# Nanobody substitutions against an aryl-sulfate sulfotransferase

The target was aryl-sulfate sulfotransferase from Acetobacteraceae.

Target sequence: MRHLVKRSFSLAGHRTSVALEPDFWTALEGMALRRNLPLARLVAEVDAARTETGMPLASSLRLLALADARKAAQGVAQSGETA

Starting nanobody, numbered sequentially along the chain: EVQLVESGGGLVQPGGSLRLSCAASGFTFSDYAMSWVRQAPGKGLEWVATIDPDEDLIDYVDSVKGRFTISRDNAKKSLYLQMNSLRAEDTAVYYCARHDKDNPLKLYRGQGTLVTVSS

Here is the predicted structure of the unmutated complex.
């Protein structure tokens, strides 16, 4: 049974709750660390950028985490830092 | 060059069905998350559905849940949208869209195919 972990963020003057499976949070935290950013800032950047797609925040974060995991599974040494 | 060519749009009565197709070329289709987005006359762009490369994420806007089904065939480099129980508010130009690999929140759209639902 999957278990969702809810976290709250202050985004553009609103408090927003996001519920994701723990593996997604782990992936997002790793991404934030590699980019030398707090997780809250990464989430805020995604919230601001998702206006191009119109996707919900949780869906946008899951998509981002899956894309990051796919790059890692390909064994590519190219992180977001060099791209 | 990257090409996304939508087809399958047309005029249909409320309650009817249509199946949209999108033929992709110029990139490794199986590496990319894909979406359908739509634009109703005089309105902004609305996200409809997303499917990731491994189909681990399949999601829909609430207004189409239970009526629309997004699917992909990586071998045929094709994206599909089965639209059932169509309503007048589904009238829009439907775009096949590819998410960027490095910034998945950036979309590259095709030319679109018009769906008109009219009684």
């Amino acid at each position: 049974m999957r278990h969702l972990v809810k976290r709250s963020f202050s985004l553009a003057g609103h408090r927003t709750s996001v519920a994701l499976e723990p593996d997604f949070w782990t992936a997002l935290e790793g991404m934030a660390l590699r980019r030398n950013l707090p997780l809250a800032r990464l989430v805020a950047e995604v919230d601001a950028a998702r206006t191009e797609t119109g996707m919900p925040l949780a869906s946008s974060l899951r998509l981002l985490a899956l894309a990051d995991a796919r790059k890692a599974a390909q064994g590519v040494a190219q992180s977001g830092e060099t791209a | 060059e990257v090409q996304l060519v939508e087809s399958g749009g047309g005029l249909v009565q409320p309650g009817g069905s249509l199946r949209l197709s999108c033929a992709a070329s110029g990139f490794t289709f199986s590496d990319y998350a894909m979406s359908w987005v739509r634009q109703a006359p005089g309105k902004g762009l609305e996200w409809v559905a997303t499917i990731d490369p491994d189909e681990d994420l399949i999601d829909y806007v609430d207004s189409v849940k239970g009526r629309f089904t997004i699917s992909r065939d990586n071998a045929k480099k094709s994206l599909y949208l089965q639209m059932n129980s169509l309503r007048a508010e589904d009238t829009a130009v439907y775009y096949c869209a590819r998410h960027d690999k490095d910034n998945p929140l950036k979309l590259y759209r095709g030319q679109g195919t018009l769906v008109t639902v009219s009684s």

All structures and binding effects described here were predicted by computation, and none was measured.

## 1. His99→Lys + Leu107→Gln

In the binder's CDR3, His99 rested against target Leu63, and Leu107 against target Thr53. Together, these substitutions were predicted to strongly disfavor binding, so the starting design remained the parent.

The mutant could not be placed reliably on the target. A charge beside a leucine and the loss of a hydrophobic side chain may both have hurt.

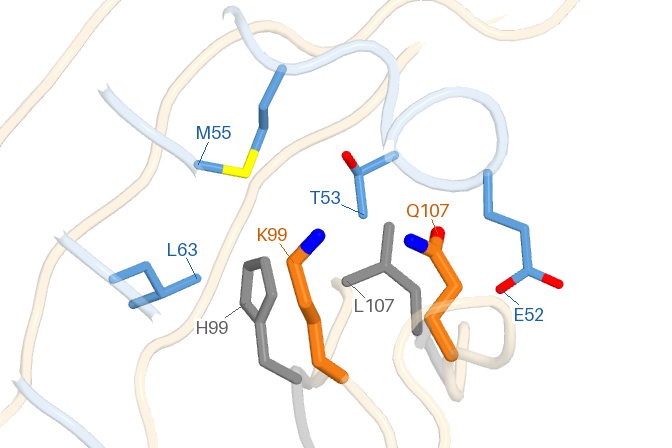
His99→Lys + Leu107→Gln laid onto the parent's pose, with old side chains gray, new ones orange, and target Glu52, Thr53, Met55 and Leu63 blue. Dashes in these pictures mark polar contacts in a single prediction; the text counts only contacts that most of the models share.

## 2. Leu105→His

Leu105 of CDR3 lay against target Val46, Ala49 and Ser60. The predicted effect of histidine on binding was neutral, and leucine stayed.

His105 leaned on target Ala49 and Arg50, while binder Trp47 exchanged its contact with target Gly54 for a main-chain hydrogen bond to Thr53. Gains and losses may have balanced.

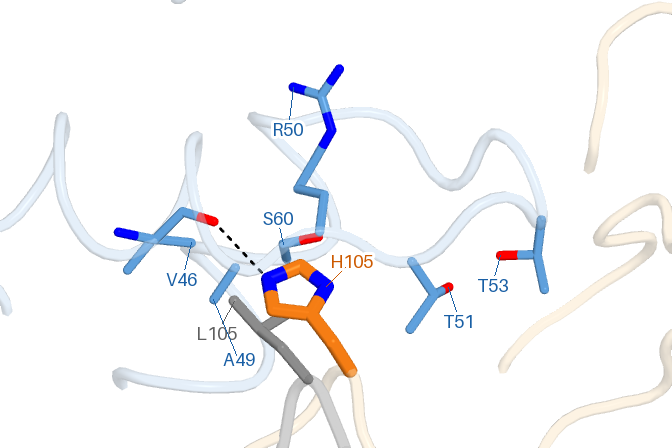
Leu105→His with target Val46, Ala49, Arg50 and Ser60.

## 3. Asp56→Lys + Lys106→Asp

Asp56 of CDR2 grazed target Leu66, and Lys106 of CDR3 had no consistent partner. Predicted affinity showed no real departure from the parent, which was retained.

Lys56 and Asp106 stayed equally peripheral, which probably explained why reversing their charges was tolerated. Elsewhere, binder Asp54 lost its salt bridge to target Arg70 without an evident net cost.

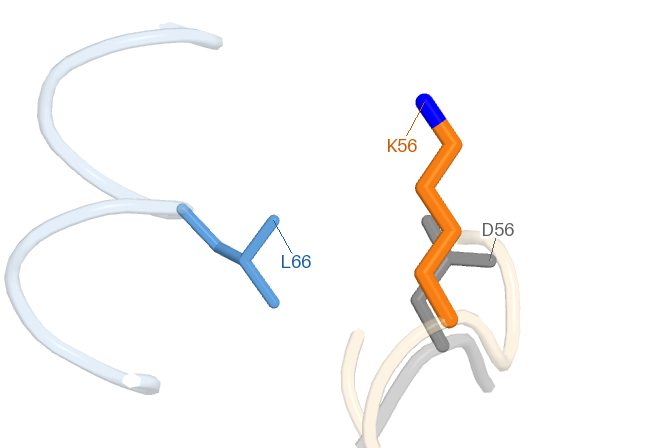
Asp56→Lys beside target Leu66.

## 4. Leu105→Gly

This substitution removed the binder side chain that touched target Val46, Ala49 and Ser60. Predicted affinity increased, and the mutant became the parent.

Gly105 only brushed target Ala49 and Arg50, but contacts appeared elsewhere. Binder Trp47 formed a main-chain hydrogen bond with target Thr53, binder Ala33 met target Leu63, and the backbone of binder Ser30 bonded to target Arg70. Removing bulk may have let the whole nanobody seat better. The Trp47 bond alone seemed insufficient, since the histidine mutant also had it.

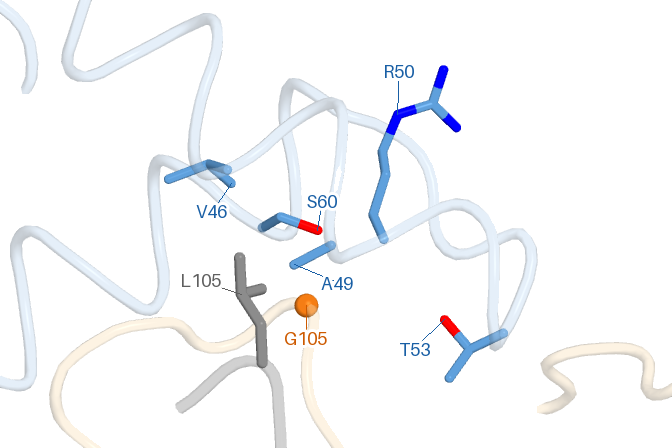
Leu105→Gly with target Val46, Ala49, Arg50, Thr53 and Ser60.

## 5. Leu57→Gln + Asp59→Gly

In CDR2, Leu57 contacted target Arg62, Leu63 and Leu66, while Asp59 hydrogen-bonded to target Ser59. The pair was computed to be a probable improvement and was carried forward.

Gln57 touched only target Leu66, and Gly59 had no lasting partner. These reduced contacts did not explain the gain, and neither substitution could be credited alone.

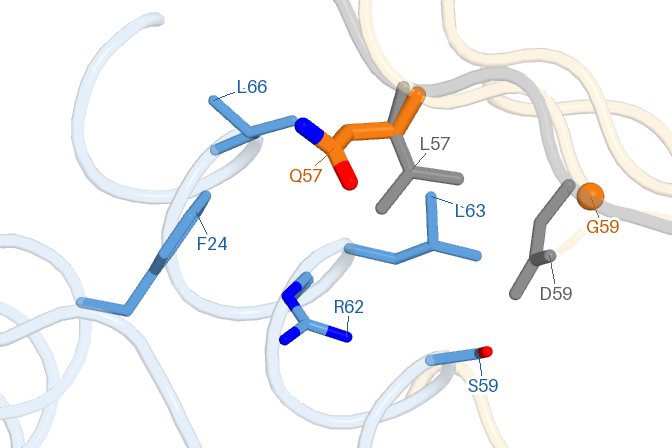
Leu57→Gln + Asp59→Gly with target Ser59, Arg62, Leu63 and Leu66.

## 6. Lys101→Asn + Lys106→Arg

Both CDR3 lysines made only glancing contact, Lys101 with target Leu64 and Ala67, and Lys106 with target Ala49. The substitutions were predicted to favor binding, and both joined the parent.

Asn101 settled against target Ala67, while Arg106 remained marginal. Binder Ser30 and Asp31 lost their bonds to target Arg70. A shorter, neutral residue may have suited the nonpolar patch at Ala67, although its contribution was not isolated.

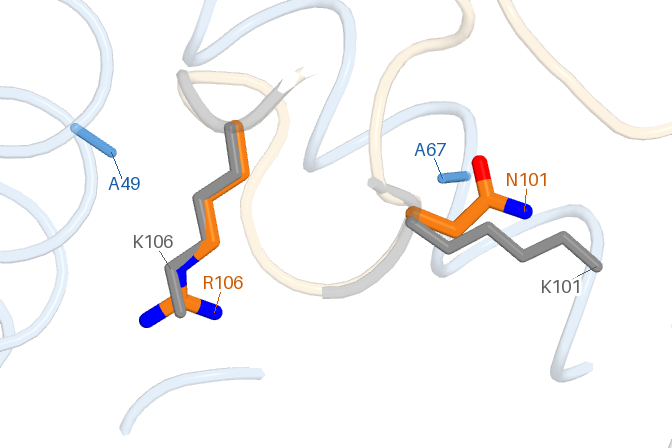
Lys101→Asn + Lys106→Arg with target Ala49 and Ala67.

## 7. Gln57→Tyr + Leu107→Tyr

Binder Gln57 sat against target Leu66, and binder Leu107 skimmed target Thr53. The modelled effect of the two tyrosines was detrimental, and they were dropped.

Tyr57 hydrogen-bonded to target Ser59 and reached Arg62 and Leu63. Tyr107 covered target Glu52 and Thr53, while binder Trp47 lost its packing against Thr53. The added rings may have disturbed a better framework fit.

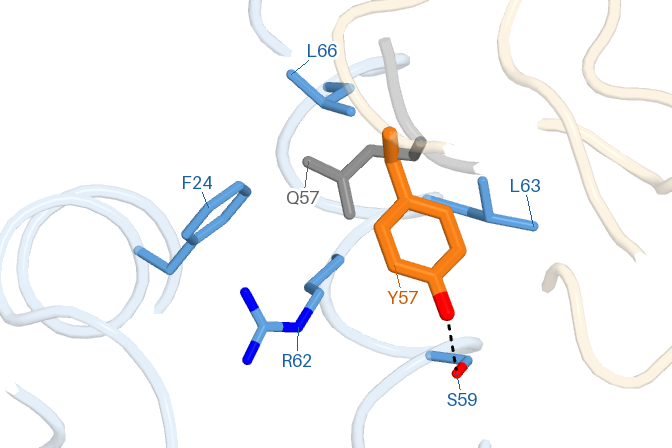
Gln57→Tyr with target Ser59, Arg62, Leu63 and Leu66.

## 8. Ser30→Tyr + Arg106→Glu

Ser30 of CDR1 had no stable contact in this parent, and binder Arg106 just reached target Ala49. Predicted affinity showed a steep decline, so the parent stood.

The Tyr30 backbone bonded to target Arg70, and Glu106 pressed against target Ala49. These contacts did not account for so large a loss. Repulsion between Glu106 and target Glu45 or Glu52, on the same helix as Ala49, was one possibility, but the tyrosine could also have been responsible.

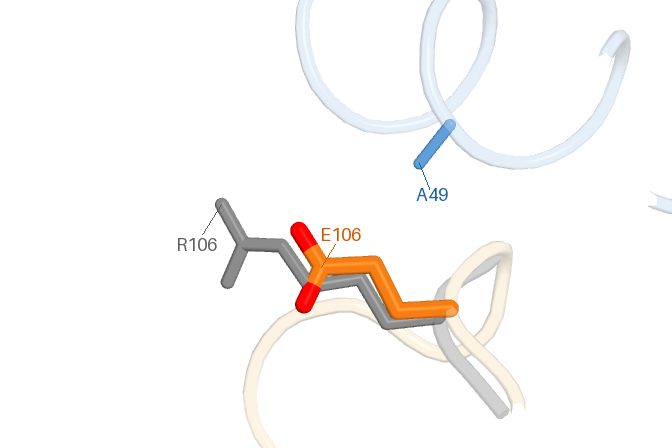
Arg106→Glu beside target Ala49.

## 9. Gly105→Trp

Binder Gly105 lightly touched target Val46, Ala49 and Arg50. With tryptophan there, computed affinity decreased sharply, and glycine was kept.

The indole lay on target Val46 and Ala49, but binder Asp102 and Asn103 lost their hydrogen bonds to target Arg35 and Glu45, respectively. Framework Leu45 also left target Glu52. The large ring probably acted as a wedge between CDR3 and the helix.

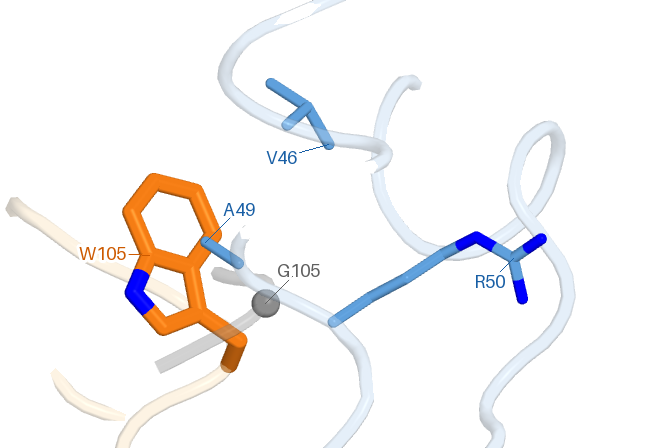
Gly105→Trp with target Val46, Ala49 and Arg50.

## 10. Asn103→Met

Asn103 of CDR3 hydrogen-bonded to the backbone of target Glu45 and touched Val46. Methionine was modelled as a probable impairment and was not adopted.

Met103 spread over target Glu45, Val46 and Ala49, but its side chain could not donate a hydrogen bond. Extra nonpolar contact apparently did not compensate, even with a new salt bridge between binder Asp52 and target Arg70.

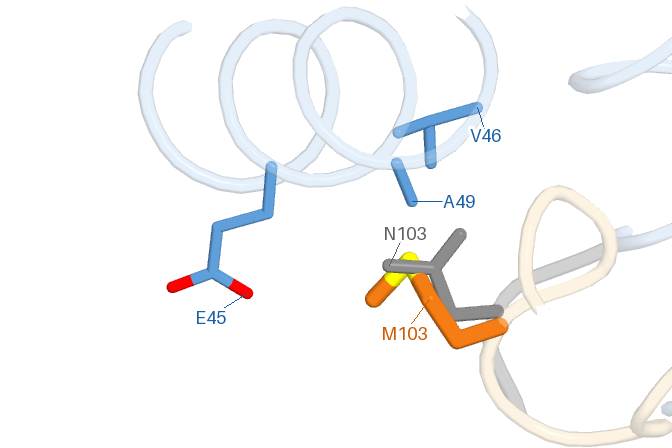
Asn103→Met with target Glu45, Val46 and Ala49.

## 11. Gly105→Glu

Glutamate replaced the binder glycine that skirted target Val46, Ala49 and Arg50. This substitution was predicted to disfavor binding heavily, leaving the parent unchanged.

Glu105 contacted target Ala49 and Arg50 and hydrogen-bonded to Ser60 and the Thr51 backbone. However, binder Leu45 came away from target Glu52 and Thr53, and binder Thr50 from target Met55. Accommodating a side chain again seemed to cost packing elsewhere, and partly burying a charge may have added to the penalty.

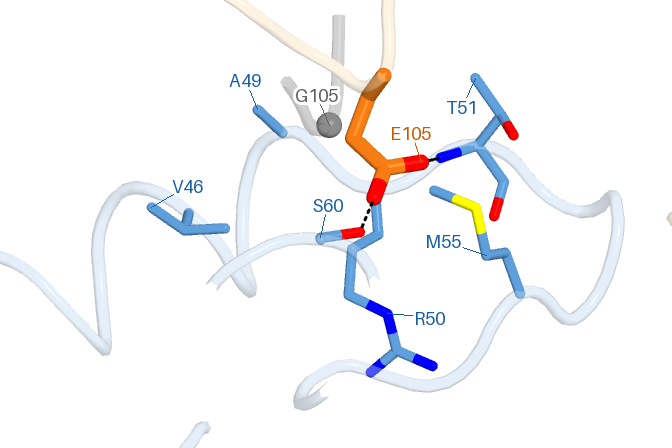
Gly105→Glu with target Ala49, Arg50, Thr51, Met55 and Ser60.

## 12. Ser30→Phe + Asn103→Phe

Binder Ser30 lacked a regular partner, whereas binder Asn103 engaged target Val46 and the Glu45 backbone. The predicted effect on binding was severely detrimental, and neither substitution was retained.

Phe30 made a backbone hydrogen bond to target Arg70, while Phe103 merely grazed target Arg35 and Glu45. Losing the asparagine's bond plausibly hurt, as with methionine. An aromatic residue at position 30 had also accompanied the decline in mutant 8, so the blame could not be assigned.

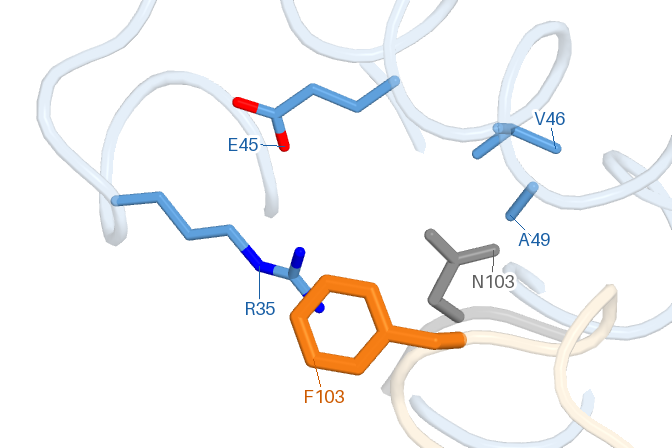
Asn103→Phe with target Arg35, Glu45, Val46 and Ala49.

## 13. Gly105→Ser + Leu107→Ile

In the parent, Gly105 made faint contact with target Val46, Ala49 and Arg50, as did Leu107 with target Thr53. Computed affinity declined, and the pair was discarded.

Ser105 packed against the glycine's neighbors and hydrogen-bonded to target Ser60 and the Val46 backbone, while Ile107 rested on target Thr53. Yet binder Leu45, Thr50 and Asp102 lost their respective interactions with target Thr53, Met55 and Arg35. Even serine may have been too large, although isoleucine could have contributed.

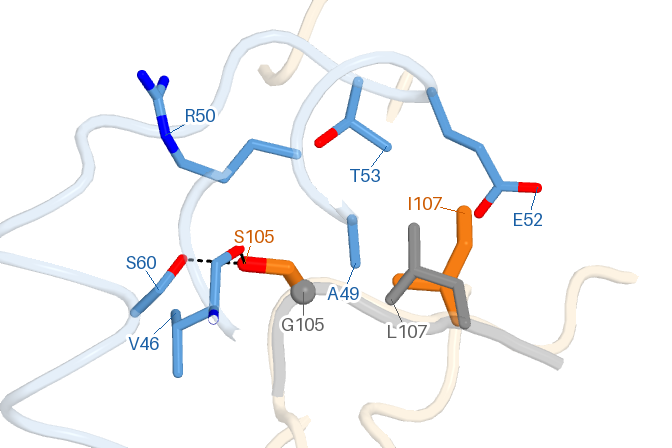
Gly105→Ser + Leu107→Ile with target Val46, Ala49, Arg50, Thr53 and Ser60.

## 14. Asp54→Glu

Asp54 of CDR2 scarcely reached target Arg70 in this parent. Predicted affinity was maintained following the substitution, and aspartate stayed.

The longer Glu54 formed a salt bridge with target Arg70. Such pairs often gain little because both charges must give up water and mobility, which could also explain why losing the bridge was tolerated in mutant 3.

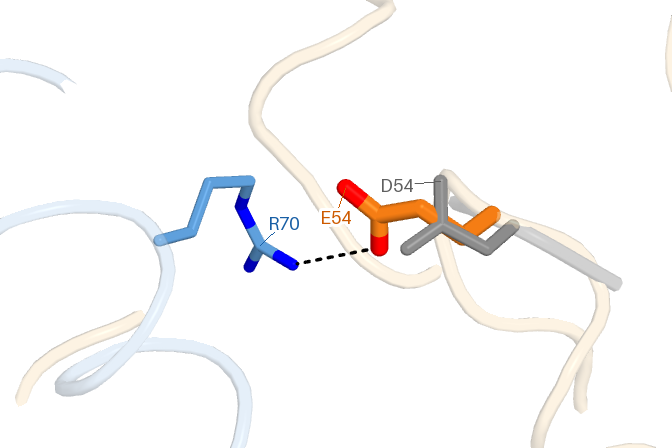
Asp54→Glu beside target Arg70.

## 15. Asp102→Ser

Asp102 of CDR3 hydrogen-bonded through its backbone to target Arg35. The prediction for serine was a probable wash, and the parent was kept.

Ser102 made only slight contact with target Arg35 and Leu64. Neither the negative charge nor that backbone bond therefore appeared essential.

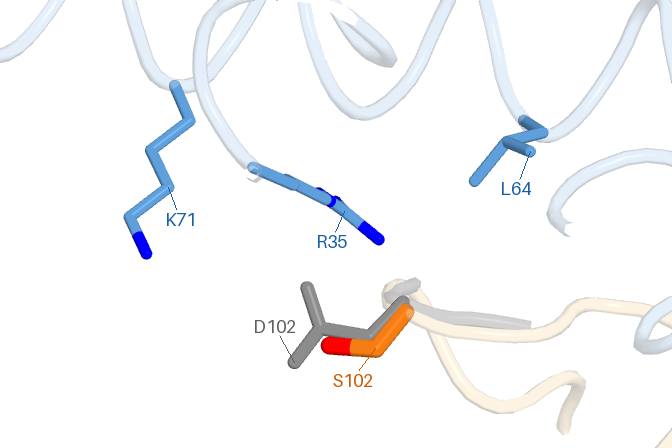
Asp102→Ser with target Arg35, Leu64 and Lys71.

## 16. His99→Tyr + Asn101→Pro

Binder His99 nestled against target Met55 and Leu63, and binder Asn101 against target Ala67. These substitutions were predicted to greatly disfavor binding and were rejected.

No dependable binding arrangement emerged, as in the other mutant that replaced His99. Tyrosine may have fitted the histidine's site poorly, or proline may have distorted CDR3.

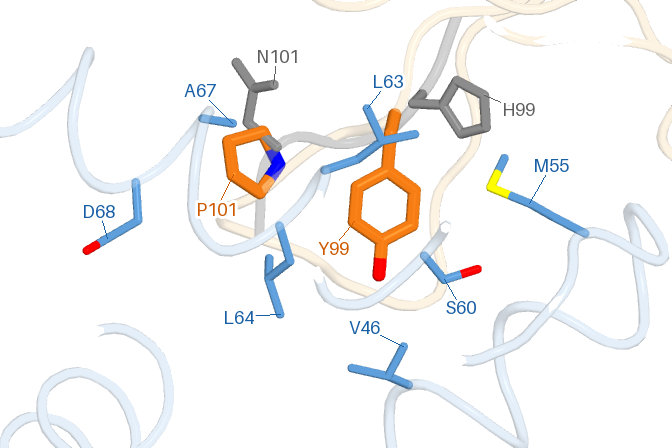
His99→Tyr + Asn101→Pro with target Met55, Leu63, Leu64 and Ala67.

## The final design and what the target favored

The best design carried Leu57→Gln + Asp59→Gly + Lys101→Asn + Leu105→Gly + Lys106→Arg. It was predicted to bind far better than the starting nanobody, with a confidently modelled interface.

Final sequence: EVQLVESGGGLVQPGGSLRLSCAASGFTFSDYAMSWVRQAPGKGLEWVATIDPDEDQIGYVDSVKGRFTISRDNAKKSLYLQMNSLRAEDTAVYYCARHDNDNPGRLYRGQGTLVTVSS

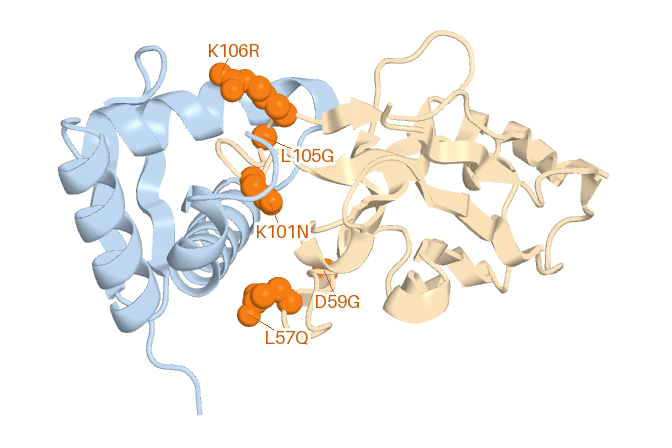
The final complex, with the target pale blue, the binder pale orange and side chains that differ from the start as orange spheres.

The predictions favored a binder that covered the target's hydrophobic Met55, Leu63 and Leu64 with compact side chains, here Ala33, Thr50, His99 and Pro104. Hydrophobic framework residues Val37, Leu45 and Trp47 gathered around target Thr53, with Trp47 adding a main-chain hydrogen bond. Of these binder residues only His99 was varied, so the others' roles were inferred from contacts.

In CDR3, the clearest preferences were glycine at 105, leaving room for the target helix, and a small hydrogen-bond donor, asparagine, at 103. Binder Gln57 with Gly59, and Asn101 with Arg106, were favored as pairs, placing neutral amides against target Leu66 and Ala67. Binder positions 54, 56 and 102 tolerated the changes tried, and a salt bridge to target Arg70 offered no evident advantage.

The predictions argued against a side chain at binder position 105 or a hydrophobic one at 103. On the weaker evidence of paired substitutions, they also discouraged replacing His99 or Leu107, aromatics at 30 or 57, proline at 101 and glutamate at 106. Overall, they favored preserving the fit of the framework and CDR3 over adding contacts at any single residue.